Scientist: How does an antibody grip a surface where exposed phenylalanines and a methionine sit beside acidic side chains? That is the problem posed by this largely helical site on a polymerase nucleotidyl transferase domain-containing protein from Aminivibrio.

The target is: MTAQRPVEDKKTIFATLETVRNDLSTLGVVSIGLFGSFARGEQNDESDVDLLVEFEEEKRTFDNFMDLAFLLESLFGRKVEIITPEAMSPYILPTVLKEVELFHVAA

The starting antibody Fv is: VH: QVQLQQPGAELVKPGASVKLSCKASGYGSDIDRIHWVKQRPGRGLEWIGRINSDIDLIAYNEKFKSKATLTVDKPSSTAYMALSSLTSADSAVYYCARFDYYYDDSEDYWGQGTTLTVSS VL: QAVVTQESALTTSPGETVTLTCRSSTGFSSTYYSINWVQEKPDHLFTGLIGGNSNRAPGVPARFSGSLIGDKAALTITGGQTEDEAIYFCALSTTRYIVFGGGTKLTVL

Computed backbone of the complex, before any changes:
């Protein structure tokens, strides 16, 4: 059993993102939108963290995407599901945008 | 032109540790993402992990988390992979590689591999 | 975790078109992924050919093309040359791992 304690709520998620602004900027992240159960306050011990991520166009690479996933899973102690607006189903995206809470990397 | 230089062979005893090197020549001080890959006859290629030295992030294949340790020495432009508690199953050719799995002007570079032999 | 399957061997002749295939046991449509193709020539000489499913690496001849249709990725060599005799690996890259296929040995006679 690992000693790592998973993040429990969105307040902790946003506080954690604050600690890694420079790493996010290096990976080309413009914004991170929290959606899903954590955004609605319905998360449980098995919940993944669902993130809608916007990259700078030139930094939207699979390597940066992969590094972002590994970085955030390490910090949150939970599986992270990352998707870009371009990759999201047009039938789902409007619903996500209604609930999303944004973290902007450039403060 | 960037080249990844690896020693050709290493001979070590069971139970020992070894540190395999991968030196970039030409240029490599920017963002150095280095992958490590294991090749055994009949088992194909296995991804061991990668390191992004710009954000000090290391990603491992879960199979190799307790076997391999990846590091980079930026001043010497050298990546390292340490393998611990060696057994005959660790005998293989180990490659370092720079992949670009997305579009644009990046090039893929592979080292020629280090043949590791674990034998008494 | 996915298992990636390739033909073990194919034979072609100079000037002919040959297609190498790559399939994932979990399919491609349910995850974020990239299919890459890598060529191995004798003495452990690896060259990246295709990244991002269909993007040719710089310096790779135009006769190499990558495509993805359904649950099958393909590397097509149009007008194959004798120097194309090699082993070709496909790699499935996801946000969490990379899995290589077993490799296809292409013989050009």
């Amino acid at each position: 059993m690992t000693a790592q304690r998973p993040v429990e709520d969105k307040k902790t998620i946003f506080a954690t993102l604050e600690t890694v602004r420079n790493d996010l900027s290096t990976l080309g992240v413009v914004s991170i939108g929290l959606f899903g159960s954590f955004a609605r306050g319905e998360q449980n011990d098995e919940s993944d963290v669902d993130l809608l991520v916007e990259f700078e166009e030139e930094k939207r690479t699979f390597d940066n995407f992969m590094d972002l996933a590994f970085l955030l899973e390490s910090l949150f102690g939970r599986k992270v599901e990352i998707i870009t607006p371009e990759a999201m189903s047009p039938y789902i995206l409007p619903t996500v945008l209604k609930e999303v809470e944004l973290f902007h990397v450039a403060a | 032109q960037v080249q990844l230089q690896q020693p050709g062979a290493e001979l070590v005893k069971p139970g020992a540790s070894v540190k395999l090197s991968c030196k970039a020549s030409g240029y490599g001080s920017d963002i150095d993402r280095i992958h490590w890959v294991k090749q055994r006859p009949g088992r194909g290629l296995e991804w061991i992990g990668r390191i992004n030295s710009d954000i000090d992030l290391i990603a491992y294949n879960e199979k190799f988390k307790s076997k391999a340790t990846l590091t980079v020495d930026k001043p010497s432009s050298t990546a390292y992979m340490a393998l611990s508690s060696l057994t005959s199953a660790d005998s293989a050719v180990y490659y370092c590689a720079r992949f670009d799995y997305y579009y644009d002007d990046s090039e893929d570079y592979w080292g020629q591999g280090t043949t590791l032999t674990v034998s008494s | 975790q996915a298992v990636v399957t390739q033909e073990s061997a194919l034979t072609t002749s100079p000037g002919e078109t040959v297609t190498l295939t790559c399939r994932s046991s979990t399919g491609f449509s349910s995850t974020y992924y990239s299919i890459n193709w890598v060529q191995e020539k004798p003495d452990h000489l690896f060259t990246g050919l295709i990244g991002g499913n269909s993007n040719r690496a710089p310096g790779v001849p135009a006769r190499f093309s990558g495509s993805l249709i359904g649950d099958k990725a393909a590397l097509t060599i149009t007008g194959g040359q004798t120097e194309d005799e090699a082993i070709y690996f496909c790699a499935l890259s996801t946000t969490r791992y990379i899995v290589f296929g077993g490799g296809t040995k292409l013989t050009v006679l």

Colleague: Greasy groups favor burial, while carboxylates need water or a polar partner. Every structure and binding verdict here is computed, not measured. Numbering is sequential along each chain. Antibody residues are marked heavy or light, and unmarked ones are the target's.

Scientist: The first step combines heavy R33E and heavy Y102P. The arginine touches D63, hydrogen-bonds to N64 and forms a salt bridge with D67, while the tyrosine rests on F62. How does predicted binding compare with the starting design's?

Colleague: It is far worse, and no reliable pose emerges. Glutamate probably repels the aspartates, and proline may distort heavy CDR3, but their effects can't be separated. The starting design remains our template, the best so far.

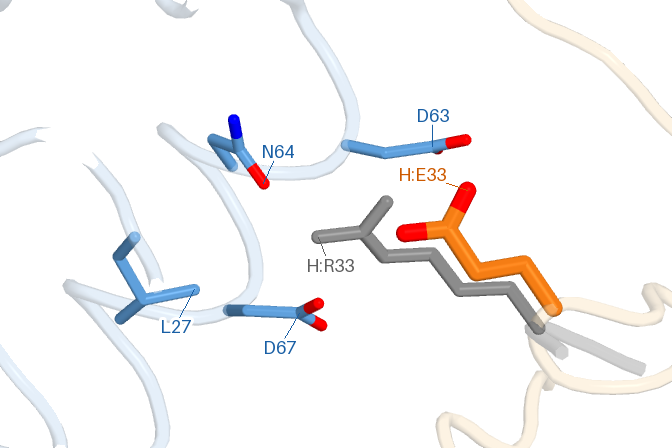
Heavy R33E with target L27, D63, N64 and D67, showing the old side chain in gray, the new in orange and target residues in blue. In every panel, a dashed line is a polar contact in that particular model; some don't hold up in repeat predictions, and the text doesn't count them.

Scientist: Take heavy Y101N with light S93E. Both original residues lie against F62. How does modelled binding shift, if at all?

Colleague: It shifts upward, and both enter the template. Each still touches F62, and light E93 sits near the like-charged D63, so the contacts don't explain the gain.

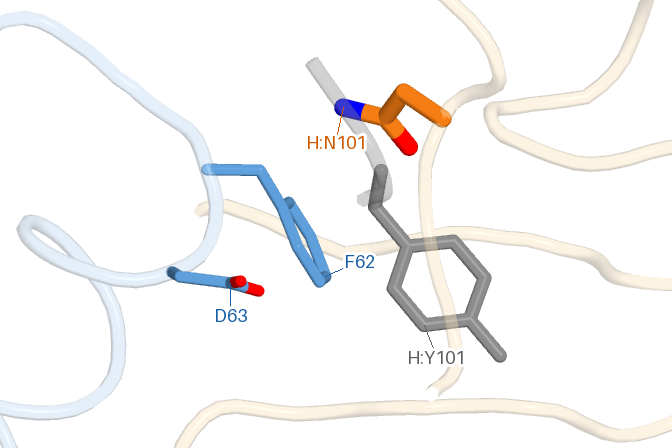
Heavy Y101N with target F62 and D63.

Scientist: Now heavy Y102G with light S34V. In this template the tyrosine has no stable contact, and the serine touches F62. Does the pair undermine predicted binding?

Colleague: No, it builds on it, and both are kept. Light V34 reaches F62 and M66, a plausible hydrophobic match. Heavy G102 only grazes T61 and F62, but the backbone of heavy N101 now hydrogen-bonds to F62 and D63. Glycine may let that loop settle, though either replacement could be responsible.

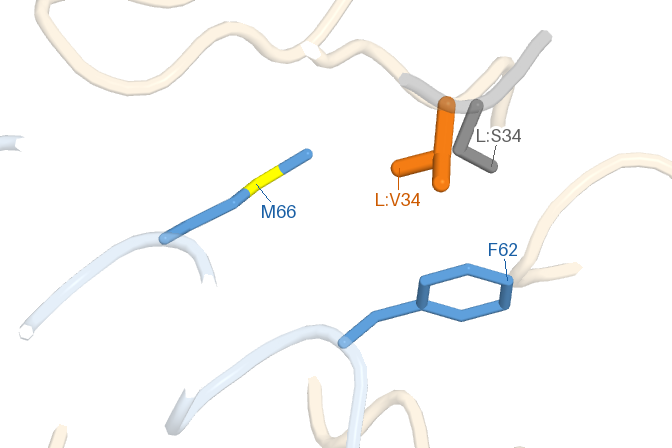
Light S34V with target F62 and M66.

Scientist: Light Y32 lies against F65 and I82 and hydrogen-bonds to the I82 backbone. Does light Y32F reduce the expected affinity?

Colleague: No, it leaves it about level, so the template stands. Phenylalanine loses the hydrogen bond and nestles against F62, F65 and M66. That nonpolar contact may compensate.

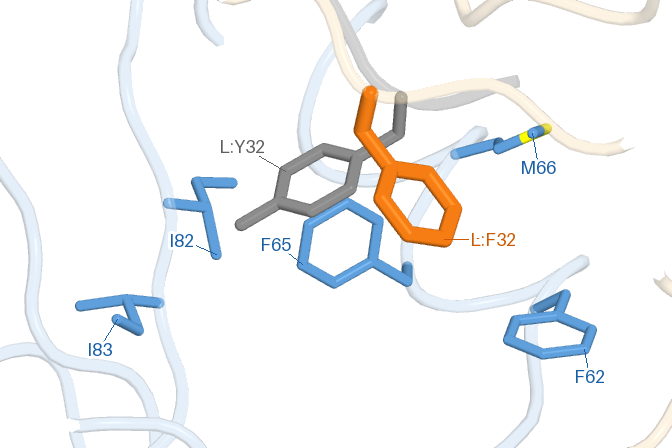
Light Y32F with target F62, F65, M66, I82 and I83.

Scientist: Consider light Y32I at that same tyrosine, plus heavy N101G, where asparagine touches F62 and bonds through its backbone to F62 and D63. How does this compare with the template?

Colleague: It is predicted to bind comparably, and neither is adopted. Light I32 keeps F65, while heavy G101 merely brushes F62 and D63. Light V34 loses M66, but light E93 escapes D63, so relief from repulsion might offset the losses.

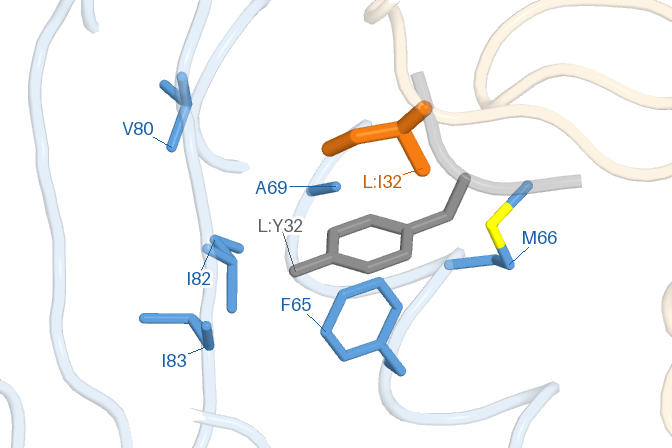
Light Y32I with target F65, M66, A69, V80, I82 and I83.

Scientist: Heavy N52 hydrogen-bonds to D67, and heavy I55 sits against D23, T26 and L27. Which way, if any, does computed binding move with heavy N52Y and heavy I55V?

Colleague: Sharply downward, so both are dropped. The antibody takes a different pose, with heavy Y52 on A87 and heavy V55 on R60 and E86. Perhaps tyrosine is too bulky beside D67, or valine too short for its patch.

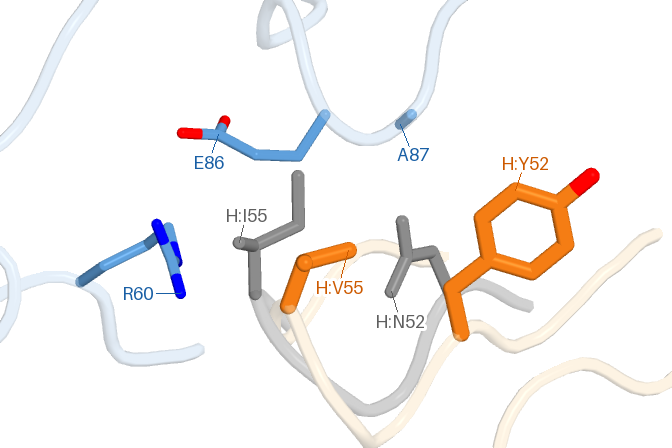
Heavy I55V and heavy N52Y with target R60, E86 and A87, the old binder overlaid on the new pose.

Scientist: Light R96 leans on F70 and forms a salt bridge with E73. Does light R96N undermine what the template does well?

Colleague: No, it keeps pace in the predictions, and the arginine stays. Asparagine retains F70 without the salt bridge, and heavy R33 loses its bond to N64. The bridge seems to add little, as is common for charge pairs exposed to water.

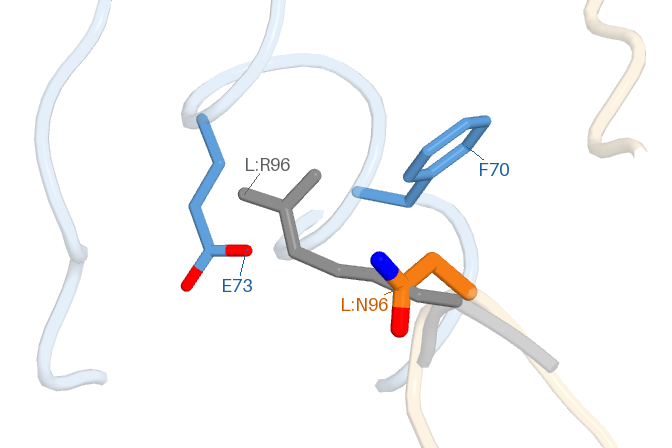
Light R96N with target F70 and E73.

Scientist: Next come heavy L57I and light Y32W. The leucine touches D67, F70 and L71, and the tyrosine still holds F65 and I82. Do they reduce predicted affinity?

Colleague: Yes, they reduce it, and neither is kept. The pose shifts, with light W32 spreading over F62, F65, I82, I83, T84 and A87. Heavy I57 loses D67, and heavy N101 loses its F62 packing and part of its backbone bonding. Tryptophan's bulk or isoleucine's branching may displace the antibody despite the new contacts.

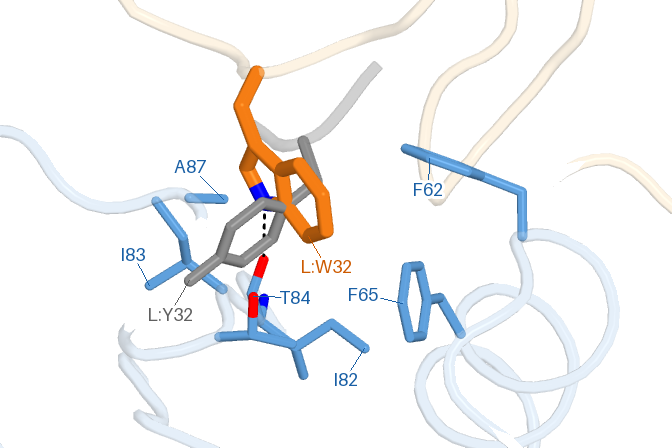
Light Y32W with target F62, F65, I82, I83, T84 and A87, the old binder overlaid on the new pose.

Scientist: What about heavy L57V at that leucine, with light Y33Q, where tyrosine just skims M66? How does the variant compare?

Colleague: It is expected to bind worse, so the template holds. Heavy V57 keeps only L71, light Q33 finds no lasting partner, and heavy N101 loses its backbone bonds. Both variants at heavy 57 suggest that leucine's shape suits this helix, but neither isolates it.

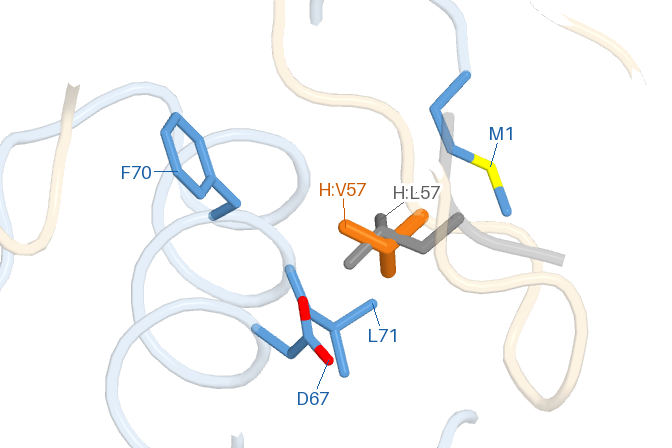
Heavy L57V with target M1, D67, F70 and L71.

Scientist: Heavy D32 makes no steady contact with the target. Does modelled binding shift with heavy D32G?

Colleague: It shifts upward, and the glycine joins the template. It makes no stable contact either, but heavy R33 gains a salt bridge with D63 and packs against D67, giving up N64. Heavy Y103 also reaches R60. Removing a neighboring negative charge, or loosening the loop, may free the arginine to engage both aspartates.

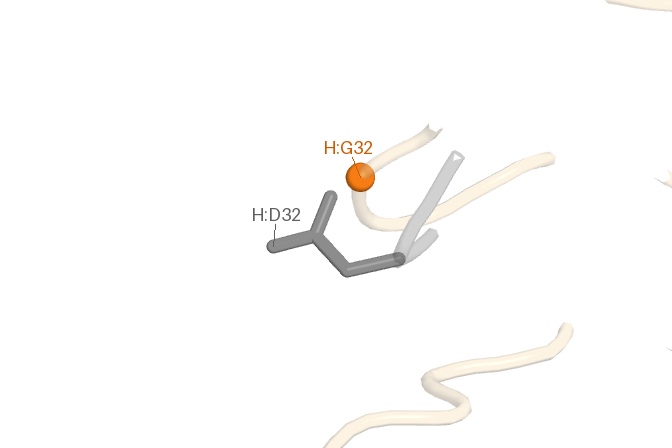
Heavy D32G, with no target residue near enough to draw.

Scientist: Heavy F99 only grazes D63. Does heavy F99L undermine the template?

Colleague: No, predicted binding keeps pace, and phenylalanine stays. Leucine is just as marginal to D63, so the target probably gains little from a ring here.

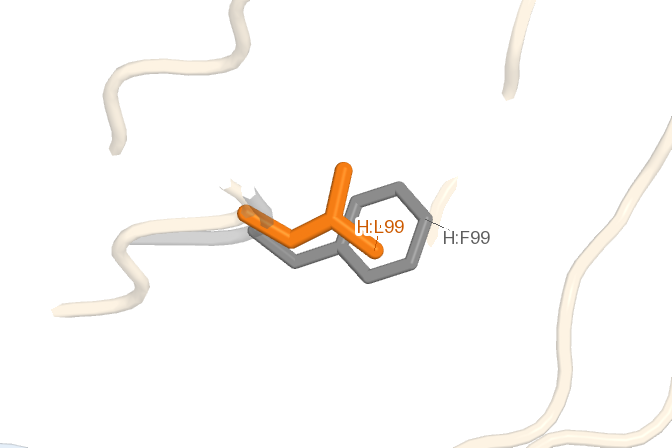
Heavy F99L, with no target residue near enough to draw.

Scientist: Light V34 covers F62 and M66. Does light V34A reduce the computed affinity?

Colleague: Yes, it reduces it, so valine stays. Alanine touches F62 but misses M66, as serine did. This lone replacement suggests that the position needs enough nonpolar bulk to span both.

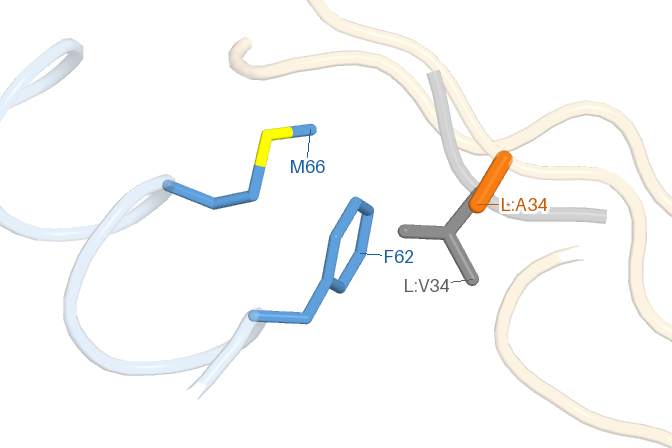
Light V34A with target F62 and M66.

Scientist: Heavy D100 sits near the like-charged D63, and heavy Y103 lies along R60, T61 and F62. With heavy D100Y and heavy Y103N, how does binding compare?

Colleague: It is predicted to be worse, and both are set aside. Heavy Y100 has no stable partner, heavy N103 keeps only T61, and heavy N101 loses backbone bonds while gaining another bond to D63. Lost aromatic packing or a rearranged loop may outweigh any relief from repulsion.

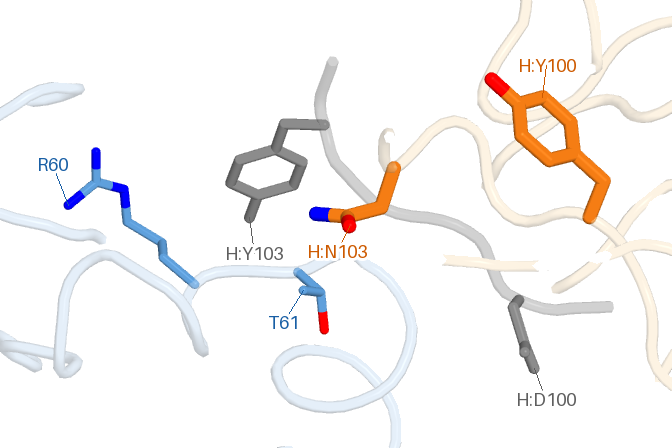
Heavy Y103N and heavy D100Y with target R60 and T61, the old binder overlaid on the new pose.

Scientist: Consider heavy I58L with heavy N101S. The isoleucine brushes F70, while the asparagine touches F62 and bonds through its backbone to F62 and D63. How does expected binding shift?

Colleague: Downward, leaving the template unchanged. Heavy L58 still only brushes F70. Heavy S101 bonds to D63 but lets go of F62, and heavy Y103 loses R60 and T61. Serine may redirect the loop, but glycine was tolerated here in another pair, so the cause is uncertain.

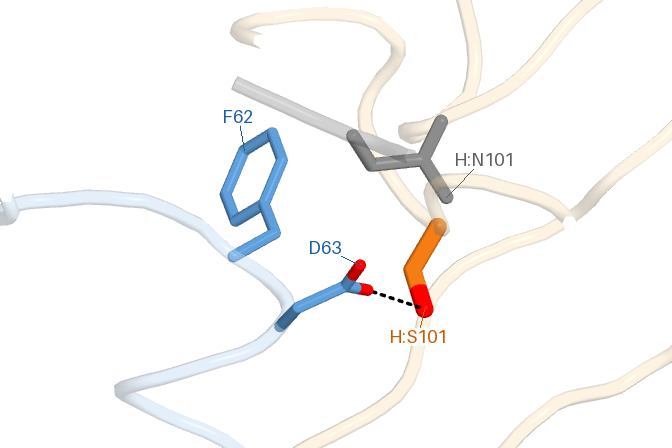
Heavy N101S with target F62 and D63.

Scientist: Light T95 rests on M66 and A69. Does light T95H undermine the template's predicted binding?

Colleague: No, it builds on it and is kept. Histidine retains both contacts, adds F70 and hydrogen-bonds to E73. Light Y32 also gains A69 while leaving E81, and light E93 reaches M66. A flat ring with polar nitrogens plausibly suits this border between greasy and acidic surface.

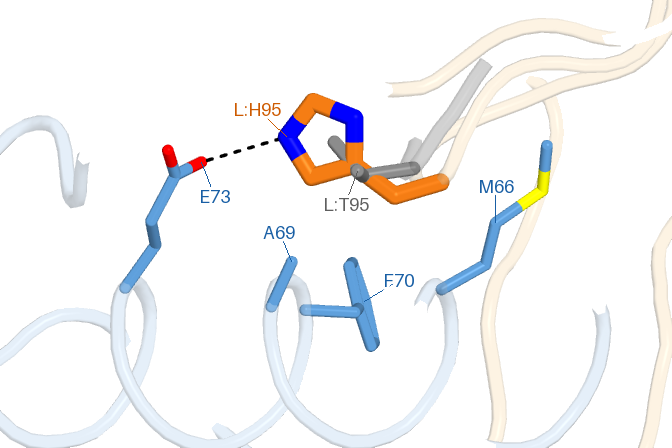
Light T95H with target M66, A69, F70 and E73.

Scientist: Which design comes out best overall?

Colleague: The one carrying heavy D32G, Y101N and Y102G with light S34V, S93E and T95H. It is predicted to bind far better than the starting design, with a confidently modelled interface.

Its sequence is: VH: QVQLQQPGAELVKPGASVKLSCKASGYGSDIGRIHWVKQRPGRGLEWIGRINSDIDLIAYNEKFKSKATLTVDKPSSTAYMALSSLTSADSAVYYCARFDNGYDDSEDYWGQGTTLTVSS VL: QAVVTQESALTTSPGETVTLTCRSSTGFSSTYYVINWVQEKPDHLFTGLIGGNSNRAPGVPARFSGSLIGDKAALTITGGQTEDEAIYFCALETHRYIVFGGGTKLTVL

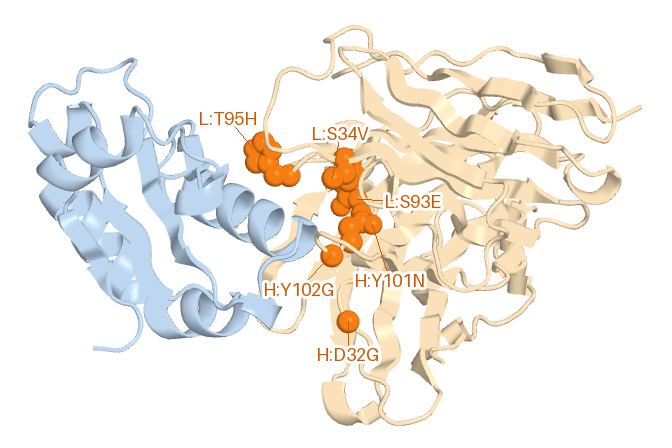
The final complex, with the target in pale blue, the binder in pale orange and side chains that differ from the start as orange spheres.

Scientist: So what does this target want from a binder?

Colleague: The predictions favor nonpolar cover for F62, M66 and F70, with polar partners for the acids beside them. The clearest evidence supports valine over alanine at light 34, histidine at light 95 bridging to E73, and glycine over aspartate at heavy 32, next to the heavy R33 that engages D63 and D67.

Paired replacements give weaker support for heavy N52 at D67, heavy I55 at L27, heavy L57 at F70 and L71, and heavy Y103 at F62, with heavy N101 and G102 allowing backbone bonds nearby. Heavy R50 also pairs with D67, though it is never varied. Light 96 and heavy 99 look more forgiving, and light 32 accepts tyrosine or phenylalanine against F65.

The predictions argue against shrinking light 34. Less certainly, they warn against an acid at heavy 33, proline at heavy 102, shortening the hydrophobic side chains of heavy CDR2, and extra bulk at heavy 52 or light 32 that may push the antibody out of position.